# Reading side-chain changes in a minibinder against a bacterial DUF1569 protein

The target, a bacterial DUF1569 domain-containing protein: MARAVPAGPGDPHRTRRGGRGGRVFGYSEVMKTLYAEGRRRELEERLRRLTAGSTPRWGRFDAPKMVVHCADALRMALGKLPTESKRLPIRHPPLKQLFVYWLPWPKGAPTARELLERVPAEWEAEIAGLLALMEEAGMISRDFEWPEHPAFGRMSHRAWGVLGYRHLDHHFRQFGV

The starting binder, 63 residues long: DDEEDLESFYSPEQMNNPEFRERIREAVRRAARDGGQSPSEVRSQFRRFLRGDPSFKELAAFL

Structure prediction before any mutation:
């Protein structure tokens, strides 16, 4: 998952230049989200550089397994893959915001692949499926009733878009794209 | 100090990079500003989570 930052509303103390002083939420300026068309085109271009034989810079995924993992994370977000929500401290502030928006992602951490792994289908089909899921998630209605995230619980529409970008960005970097 | 806890969450290669450690400190500061808590309070909660939650491996699969 990928991340940029939402920030607080308003800017009482940072600057006084009209509107710029930080804080109104122009997420396209500060945070990257899956809702931004430009971000989805960036991610698409990066994904199209990947091949089935691409090797990771860290961790134990091969490229087909990484693509399936990203697709399943988006399926989960869209309510197409049921998960149980755990009662972890990170579902509450400040850890929720820390993990969802700010922390750099771990490299080399053990992967729970055996818990979430689907066997990859044909490469071209998996790529097309992931691209379609990215588009569906990016175009989702603001009124969509999001499921509870298995680790973070209830999240805002905005948090889902940030997390969606951050997750893809992380795994694409894992494969050098 | 936080580094032992963080090495169980991040790799040693990441933690040996001073720029990466600064990214973590900045993340803590930003979360602290967002939540109206001190960076020290956020770090304490983060360390406590890393120590006490054996399910962080499952979390890593989603992160």
């Amino acid at each position: 998952m990928a991340r940029a930052v939402p920030a607080g509303p308003g800017d009482p103390h940072r600057t006084r230049r009209g509107g710029r002083g930080g804080r109104v939420f122009g997420y396209s300026e500060v945070m990257k989200t899956l809702y931004a068309e430009g971000r989805r085109r960036e991610l698409e271009e990066r994904l199209r550089r990947l091949t089935a034989g691409s090797t990771p810079r860290w961790g134990r995924f091969d490229a087909p397994k990484m693509v399936v993992h990203c697709a399943d994370a988006l399926r989960m977000a869209l309510g197409k893959l049921p998960t149980e929500s755990k009662r972890l401290p990170i579902r509450h502030p400040p850890l929720k915001q820390l993990f969802v928006y700010w922390l750099p992602w771990p490299k080399g951490a053990p992967t729970a692949r055996e818990l979430l792994e689907r066997v990859p289908a044909e490469w071209e089909a998996e790529i097309a499926g992931l691209l379609a899921l990215m588009e569906e998630a990016g175009m989702i209605s603001r009124d969509f009733e999001w499921p509870e995230h298995p680790a973070f619980g209830r999240m805002s529409h905005r948090a889902w878009g940030v997390l969606g970008y951050r997750h893809l960005d992380h795994h694409f970097r894992q494969f050098g794209v | 100090d936080d580094e032992e806890d963080l090495e169980s969450f991040y790799s040693p290669e990441q933690m040996n990079n001073p720029e990466f450690r600064e990214r973590i400190r900045e993340a803590v500061r930003r979360a602290a500003r967002d939540g109206g808590q001190s960076p020290s309070e956020v770090r304490s909660q983060f360390r406590r989570f890393l120590r006490g939650d054996p399910s962080f491996k499952e979390l890593a699969a989603f992160l």

The site centers on a hydrophobic, proline-rich stretch of the target. Pro94, Leu95, Leu98, Phe99 and Trp102 lie on a helical segment, followed by a loop containing Leu103, Pro104, Trp105, Pro106 and Lys107. The binder covers this stretch and reaches out to target Lys86 and Pro110.

All structures and all changes in binding here are computed, and none has been checked by experiment. Each round modifies the working design, meaning the best binder so far, and is compared with it.

## Round 1

Changing glutamine 14 to glutamate is predicted to be deleterious. In helix 2, binder Gln14 hydrogen-bonds to the backbone of target Trp105 and Lys107, whereas glutamate makes no lasting contact. The likely reason is that an amide can donate a hydrogen bond and a carboxylate cannot.

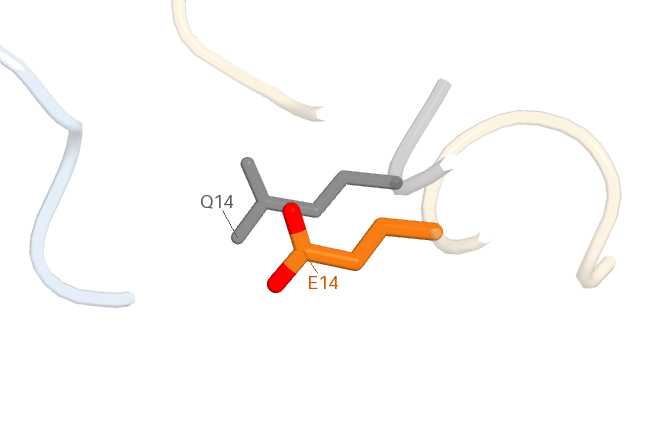
Glutamine 14 to glutamate, old binder overlaid on the new pose, with old side chains gray, new ones orange and target residues blue in the close-ups, though none is near enough to appear here. Each close-up shows one of several predicted models, with close polar atoms joined by dashes; the text goes by what most predictions agree on, which may be fewer bonds.

## Round 2

Phenylalanine 46 to tryptophan is predicted to be neutral. Either ring, projecting from helix 4, rests against target Leu98, Phe99 and Leu103. The patch seems to accept a larger aromatic without rewarding it, and phenylalanine stays.

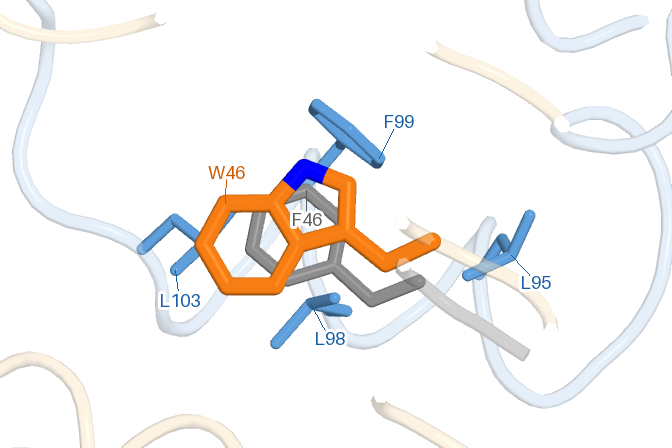
Phenylalanine 46 to tryptophan, with target Leu95, Leu98, Phe99 and Leu103.

## Round 3

Valine 42 to isoleucine, phenylalanine 46 to tryptophan, lysine 57 to leucine and alanine 61 to tryptophan are together predicted to be strongly deleterious. The binder shifts, leaving its Ile42 only grazing target Pro94 and its Trp46 holding just Leu103. In helix 5, position 57 loses target Pro110 and position 61 loosens from Ala112. The added bulk may hinder seating, but this round cannot single out a cause.

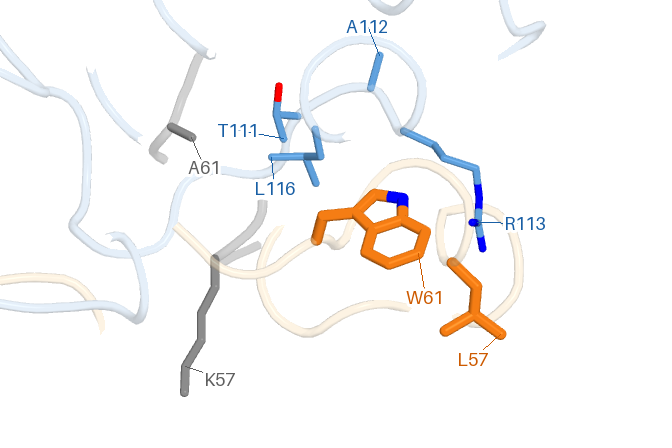
Alanine 61 to tryptophan and lysine 57 to leucine near target Thr111, Ala112, Arg113 and Leu116, old binder overlaid on the new pose.

## Round 4

Here arginine 23 goes to histidine, alanine 61 to valine, phenylalanine 62 to asparagine and leucine 63 to valine, a set predicted to be highly deleterious. Binder His23 keeps target Pro104, but the pose moves. Position 62 gives up target Leu116 to Val61, and position 63 trades Trp105 for Thr111 and His171. Shrinking the C-terminal hydrophobic side chains may contribute.

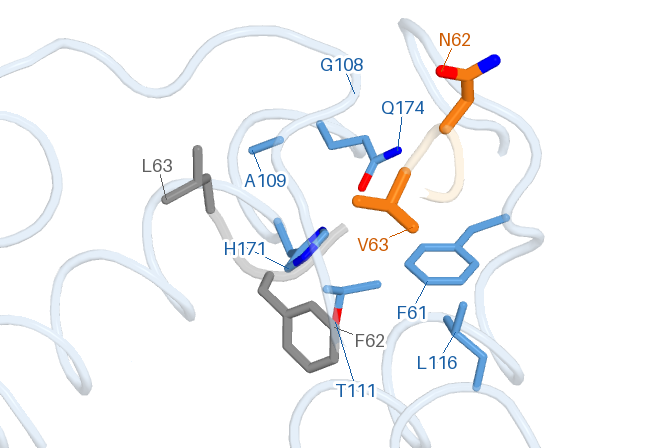
Leucine 63 to valine and phenylalanine 62 to asparagine near target Gly108, Thr111, Leu116 and His171, old binder overlaid on the new pose.

## Round 5

The combination of phenylalanine 9 to valine, alanine 27 to methionine, aspartate 53 to serine and alanine 61 to valine is predicted to be severely deleterious. No reliable complex emerges, so explanations rest on the old contacts. Binder Phe9 lies against target Phe99 and Pro106, which valine might not reach. Binder Ala27 faces target Trp102 and Leu103, where methionine might not fit.

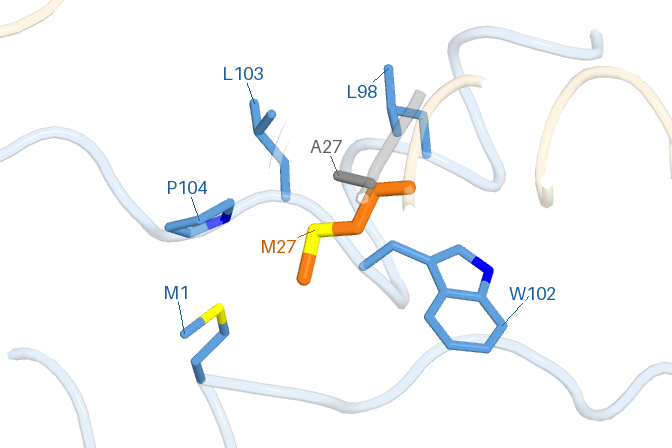
Alanine 27 to methionine, with target Leu98, Trp102, Leu103 and Pro104.

## Round 6

Alone, valine 42 to isoleucine is predicted to be strongly deleterious. This helix 4 residue moves from target Pro94 to Leu95 as the binder shifts. Binder Gln37 and Gln45 also lose Pro94, and Asp34 loses its hydrogen bond to target Trp102. One extra methylene appears to upset a close fit, which could also account for round 3.

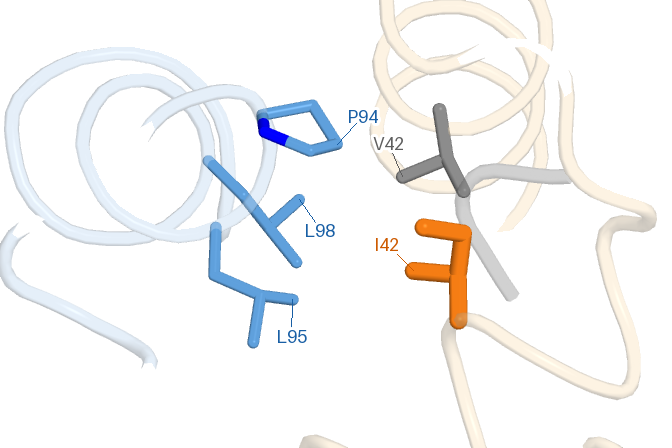
Valine 42 to isoleucine, with target Pro94, Leu95 and Leu98.

## Round 7

Phenylalanine 20 to asparagine, phenylalanine 46 to leucine, serine 55 to glutamate and glutamate 58 to aspartate are jointly predicted to be very deleterious. The binder docks differently. Its position 20 leaves target Pro104, which Glu55 now meets, Leu46 relocates to target Pro89 and Leu95, and the salt bridge from position 58 to target Lys86 disappears. Removing two interface rings at once plausibly contributes.

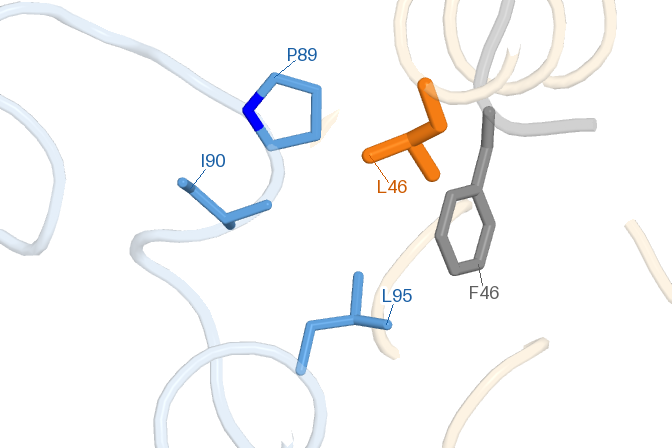
Phenylalanine 46 to leucine near target Pro89, Ile90 and Leu95, old binder overlaid on the new pose.

## Round 8

Replacing phenylalanine 20 with leucine is predicted to be deleterious. Both side chains touch target Pro104 from helix 3, so the contacts alone do not explain the loss. Aromatic faces stack well on proline rings, and leucine may be a poorer match.

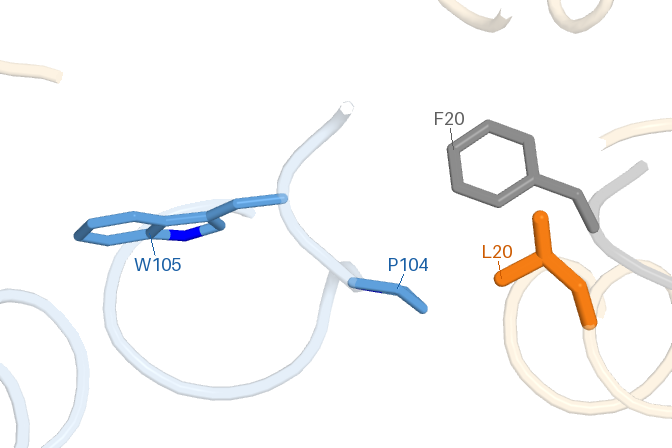
Phenylalanine 20 to leucine, with target Pro104 and Trp105.

## Round 9

For tyrosine 10 to valine, the effect is predicted to be strongly deleterious. From a binder loop, Tyr10 lies along target Pro104, Trp105 and Pro106 and hydrogen-bonds to the Pro104 backbone. Valine keeps none of this, and the binder adopts another pose. Ring and hydroxyl vanish together, so this round cannot separate their roles.

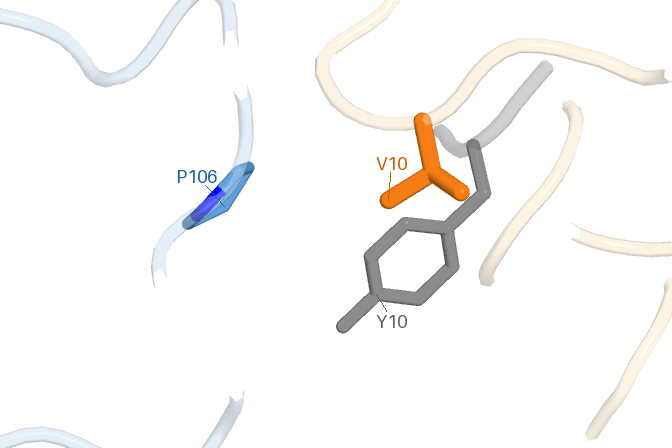
Tyrosine 10 to valine near target Pro106, old binder overlaid on the new pose.

## Round 10

Alanine 31 to leucine is predicted to be severely deleterious. The alanine, in helix 3, sits against target Leu98, and with leucine the complex cannot be placed with confidence. The space probably suits a methyl group and little more.

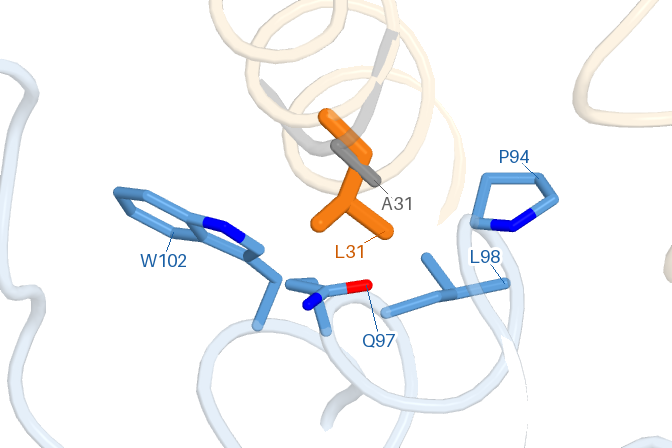
Alanine 31 to leucine near target Pro94, Gln97, Leu98 and Trp102, variant overlaid on the earlier pose.

## Round 11

Taking phenylalanine 20 to valine is predicted to be highly deleterious. Valine loses target Pro104, binder Phe46 slips off target Leu98 and Leu103, and the hydrogen bond to target Trp102 breaks. The decline from phenylalanine through leucine to valine suggests that position 20 needs reach and a broad face.

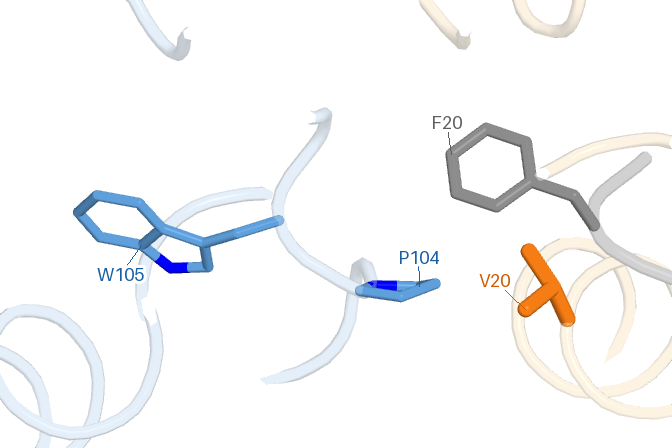
Phenylalanine 20 to valine, with target Pro104 and Trp105.

## Round 12

Glutamine 37 to tyrosine is predicted to be beneficial. In the loop after helix 3, glutamine touches target Pro94, while tyrosine covers Pro93 as well, probably because a flat ring suits adjacent prolines. The binder's C-terminal end also gains contacts with target His149 and His171. This becomes the working design.

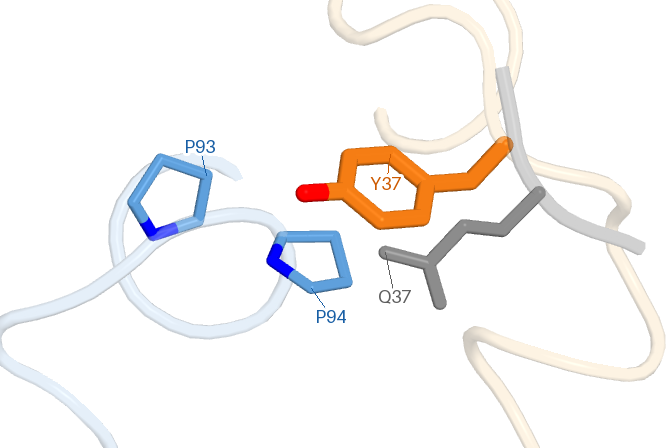
Glutamine 37 to tyrosine, with target Pro93 and Pro94.

## Round 13

With serine 55 to aspartate, the change is predicted to be neutral. The helix 5 serine has no persistent partner, and aspartate meets target Leu88. A charged group probably gains little from a leucine, and serine is retained.

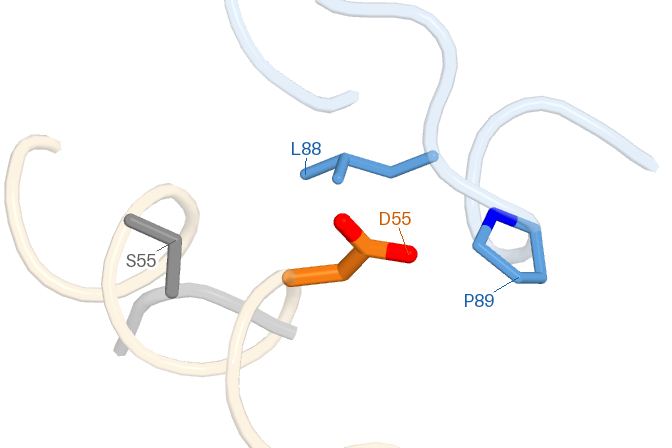
Serine 55 to aspartate, with target Leu88 and Pro89.

## Round 14

Arginine 29 to isoleucine, glutamine 45 to tyrosine, glutamate 58 to tryptophan and alanine 60 to tyrosine, made together, are predicted to be strongly deleterious. Binder Ile29 and Tyr60 find no partner, Trp58 still touches target Lys86, and position 45 keeps target Pro94 but loses Leu95. As the pose shifts, binder Phe9 and Gln14 lose contacts too. Which substitution drives this is unclear.

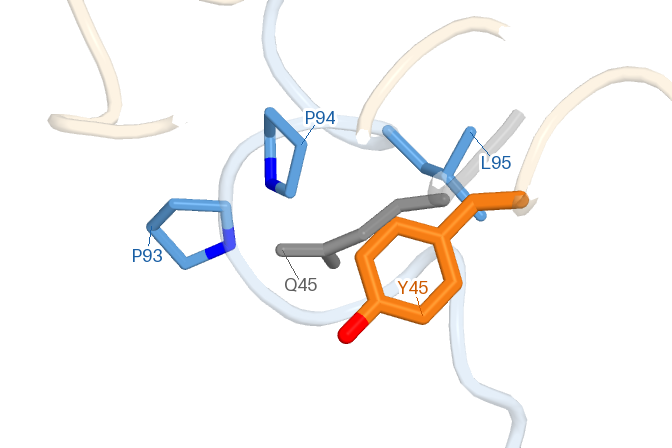
Glutamine 45 to tyrosine, with target Pro93, Pro94 and Leu95.

## Round 15

Swapping glutamate 26 for tryptophan is predicted to be neutral. The new ring reaches from helix 3 to target Trp102, which glutamate does not, while binder Phe62 loses target His149. An added aromatic contact need not bring a net gain, and glutamate stays.

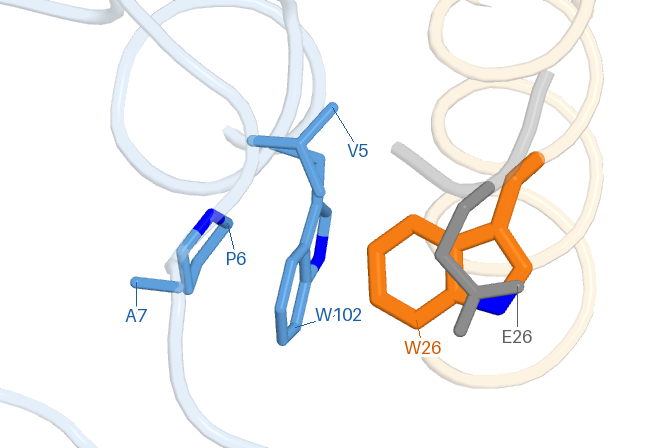
Glutamate 26 to tryptophan, with target Val5, Pro6, Ala7 and Trp102.

## Round 16

Alanine 27 to glycine, arginine 33 to glutamate, glycine 35 to threonine and phenylalanine 56 to leucine are together predicted to be beneficial. Binder Thr35 meets target Pro93, Pro94 and Gln97, where glycine had no steady contact. Binder Gly27 gives up its packing on target Trp102 and Leu103, position 33 remains unengaged, and Leu56 keeps target Pro110.

Elsewhere, binder Asp34 gains target Gln97, and Glu58 forms its salt bridge to Lys86 again. Threonine filling a gap is an attractive explanation, but it is not tested alone. All four substitutions enter the working design.

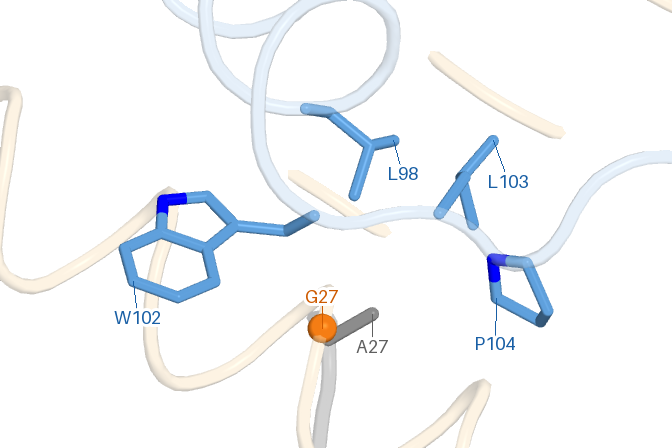
Alanine 27 to glycine, with target Leu98, Trp102, Leu103 and Pro104.

## Round 17

The set of phenylalanine 9 to glutamate, glycine 27 to alanine, aspartate 34 to leucine and glutamine 45 to valine is predicted to be severely deleterious. No dependable pose results. Binder Glu9 would put a charge against target Phe99 and Pro106, and the Leu34 side chain cannot hydrogen-bond to target Trp102. Either could matter, as could shortening position 45 beside target Pro94 and Leu95.

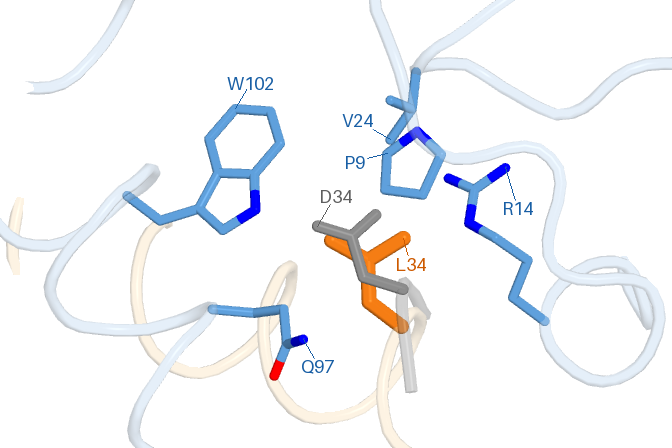
Aspartate 34 to leucine near target Arg14, Gln97 and Trp102, variant overlaid on the earlier pose.

## Round 18

Combining serine 11 to alanine, isoleucine 24 to valine, aspartate 34 to asparagine and threonine 35 to arginine is predicted to be deleterious. Binder Ala11 remains marginal, and Val24 keeps target Pro104. Binder Asn34 loses target Gln97 and the Trp102 hydrogen bond, while Arg35 loses Pro94. These losses may be responsible, since aspartate is a stronger acceptor than asparagine and threonine is more compact than arginine.

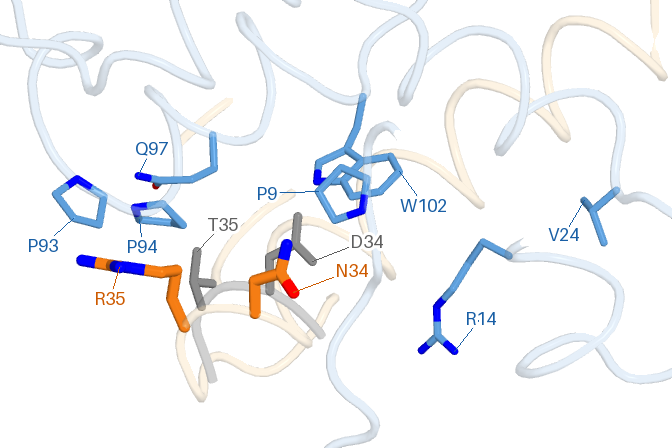
Threonine 35 to arginine and aspartate 34 to asparagine, with target Pro93, Pro94, Gln97 and Trp102.

## Round 19

Tyrosine 10 to phenylalanine is predicted to be neutral. The hydrogen bond to target Pro104 and the Trp105 contact go, but the ring lies against Leu103, Pro104 and Pro106, and binder Phe9 gains backbone hydrogen bonds to target Gly108 and Ala109. Read with round 9, this suggests the ring matters more than the hydroxyl. Tyrosine is kept.

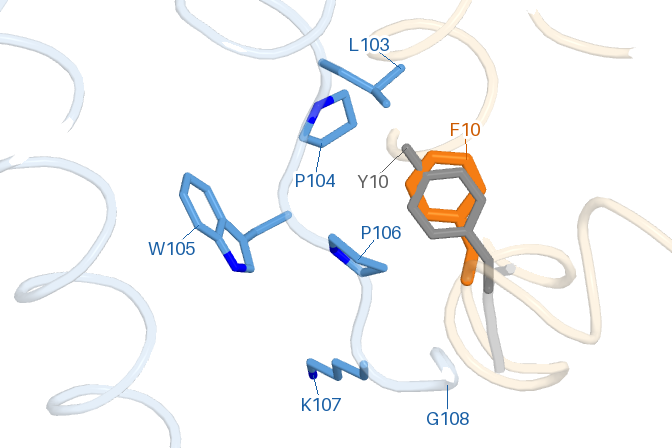
Tyrosine 10 to phenylalanine, with the target loop from Leu103 to Gly108.

## What this target wants from a binder

The best design comes from round 16 and carries glutamine 37 to tyrosine, alanine 27 to glycine, arginine 33 to glutamate, glycine 35 to threonine and phenylalanine 56 to leucine. It is predicted to bind better than the start, with a confidently modelled interface.

Its sequence: DDEEDLESFYSPEQMNNPEFRERIREGVRRAAEDTGYSPSEVRSQFRRFLRGDPSLKELAAFL

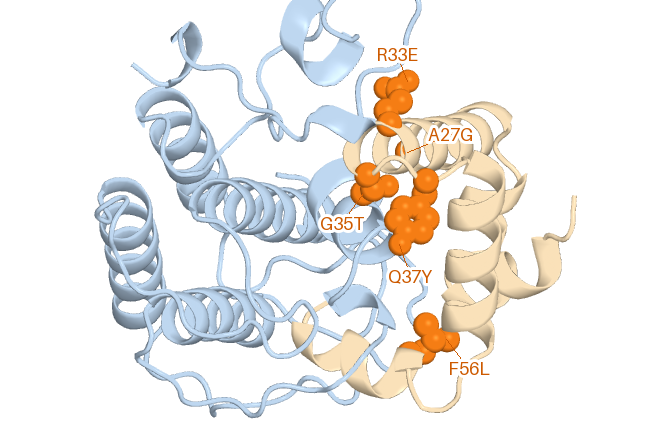
The final complex, target pale blue and binder pale orange, with side chains that differ from the start as orange spheres.

The predictions favor aromatic rings against the target's prolines: tyrosine or phenylalanine at binder position 10 and phenylalanine at 20 around Pro104, and tyrosine at 37 over Pro93 and Pro94. Binder Phe9, Phe46 and Phe49 cover the hydrophobic patch around target Phe99, and tryptophan is tolerated at 46.

Among polar contacts, the models prefer binder Gln14 against the target loop backbone. Binder Asp34 at target Trp102, Thr35 at Gln97 and Glu58 at Lys86 also look worth keeping, though they were only changed in combination.

The predictions argue against enlarging binder Ala31 or Val42, trimming the rings at 10 or 20 to aliphatic side chains, or putting a negative charge at 14.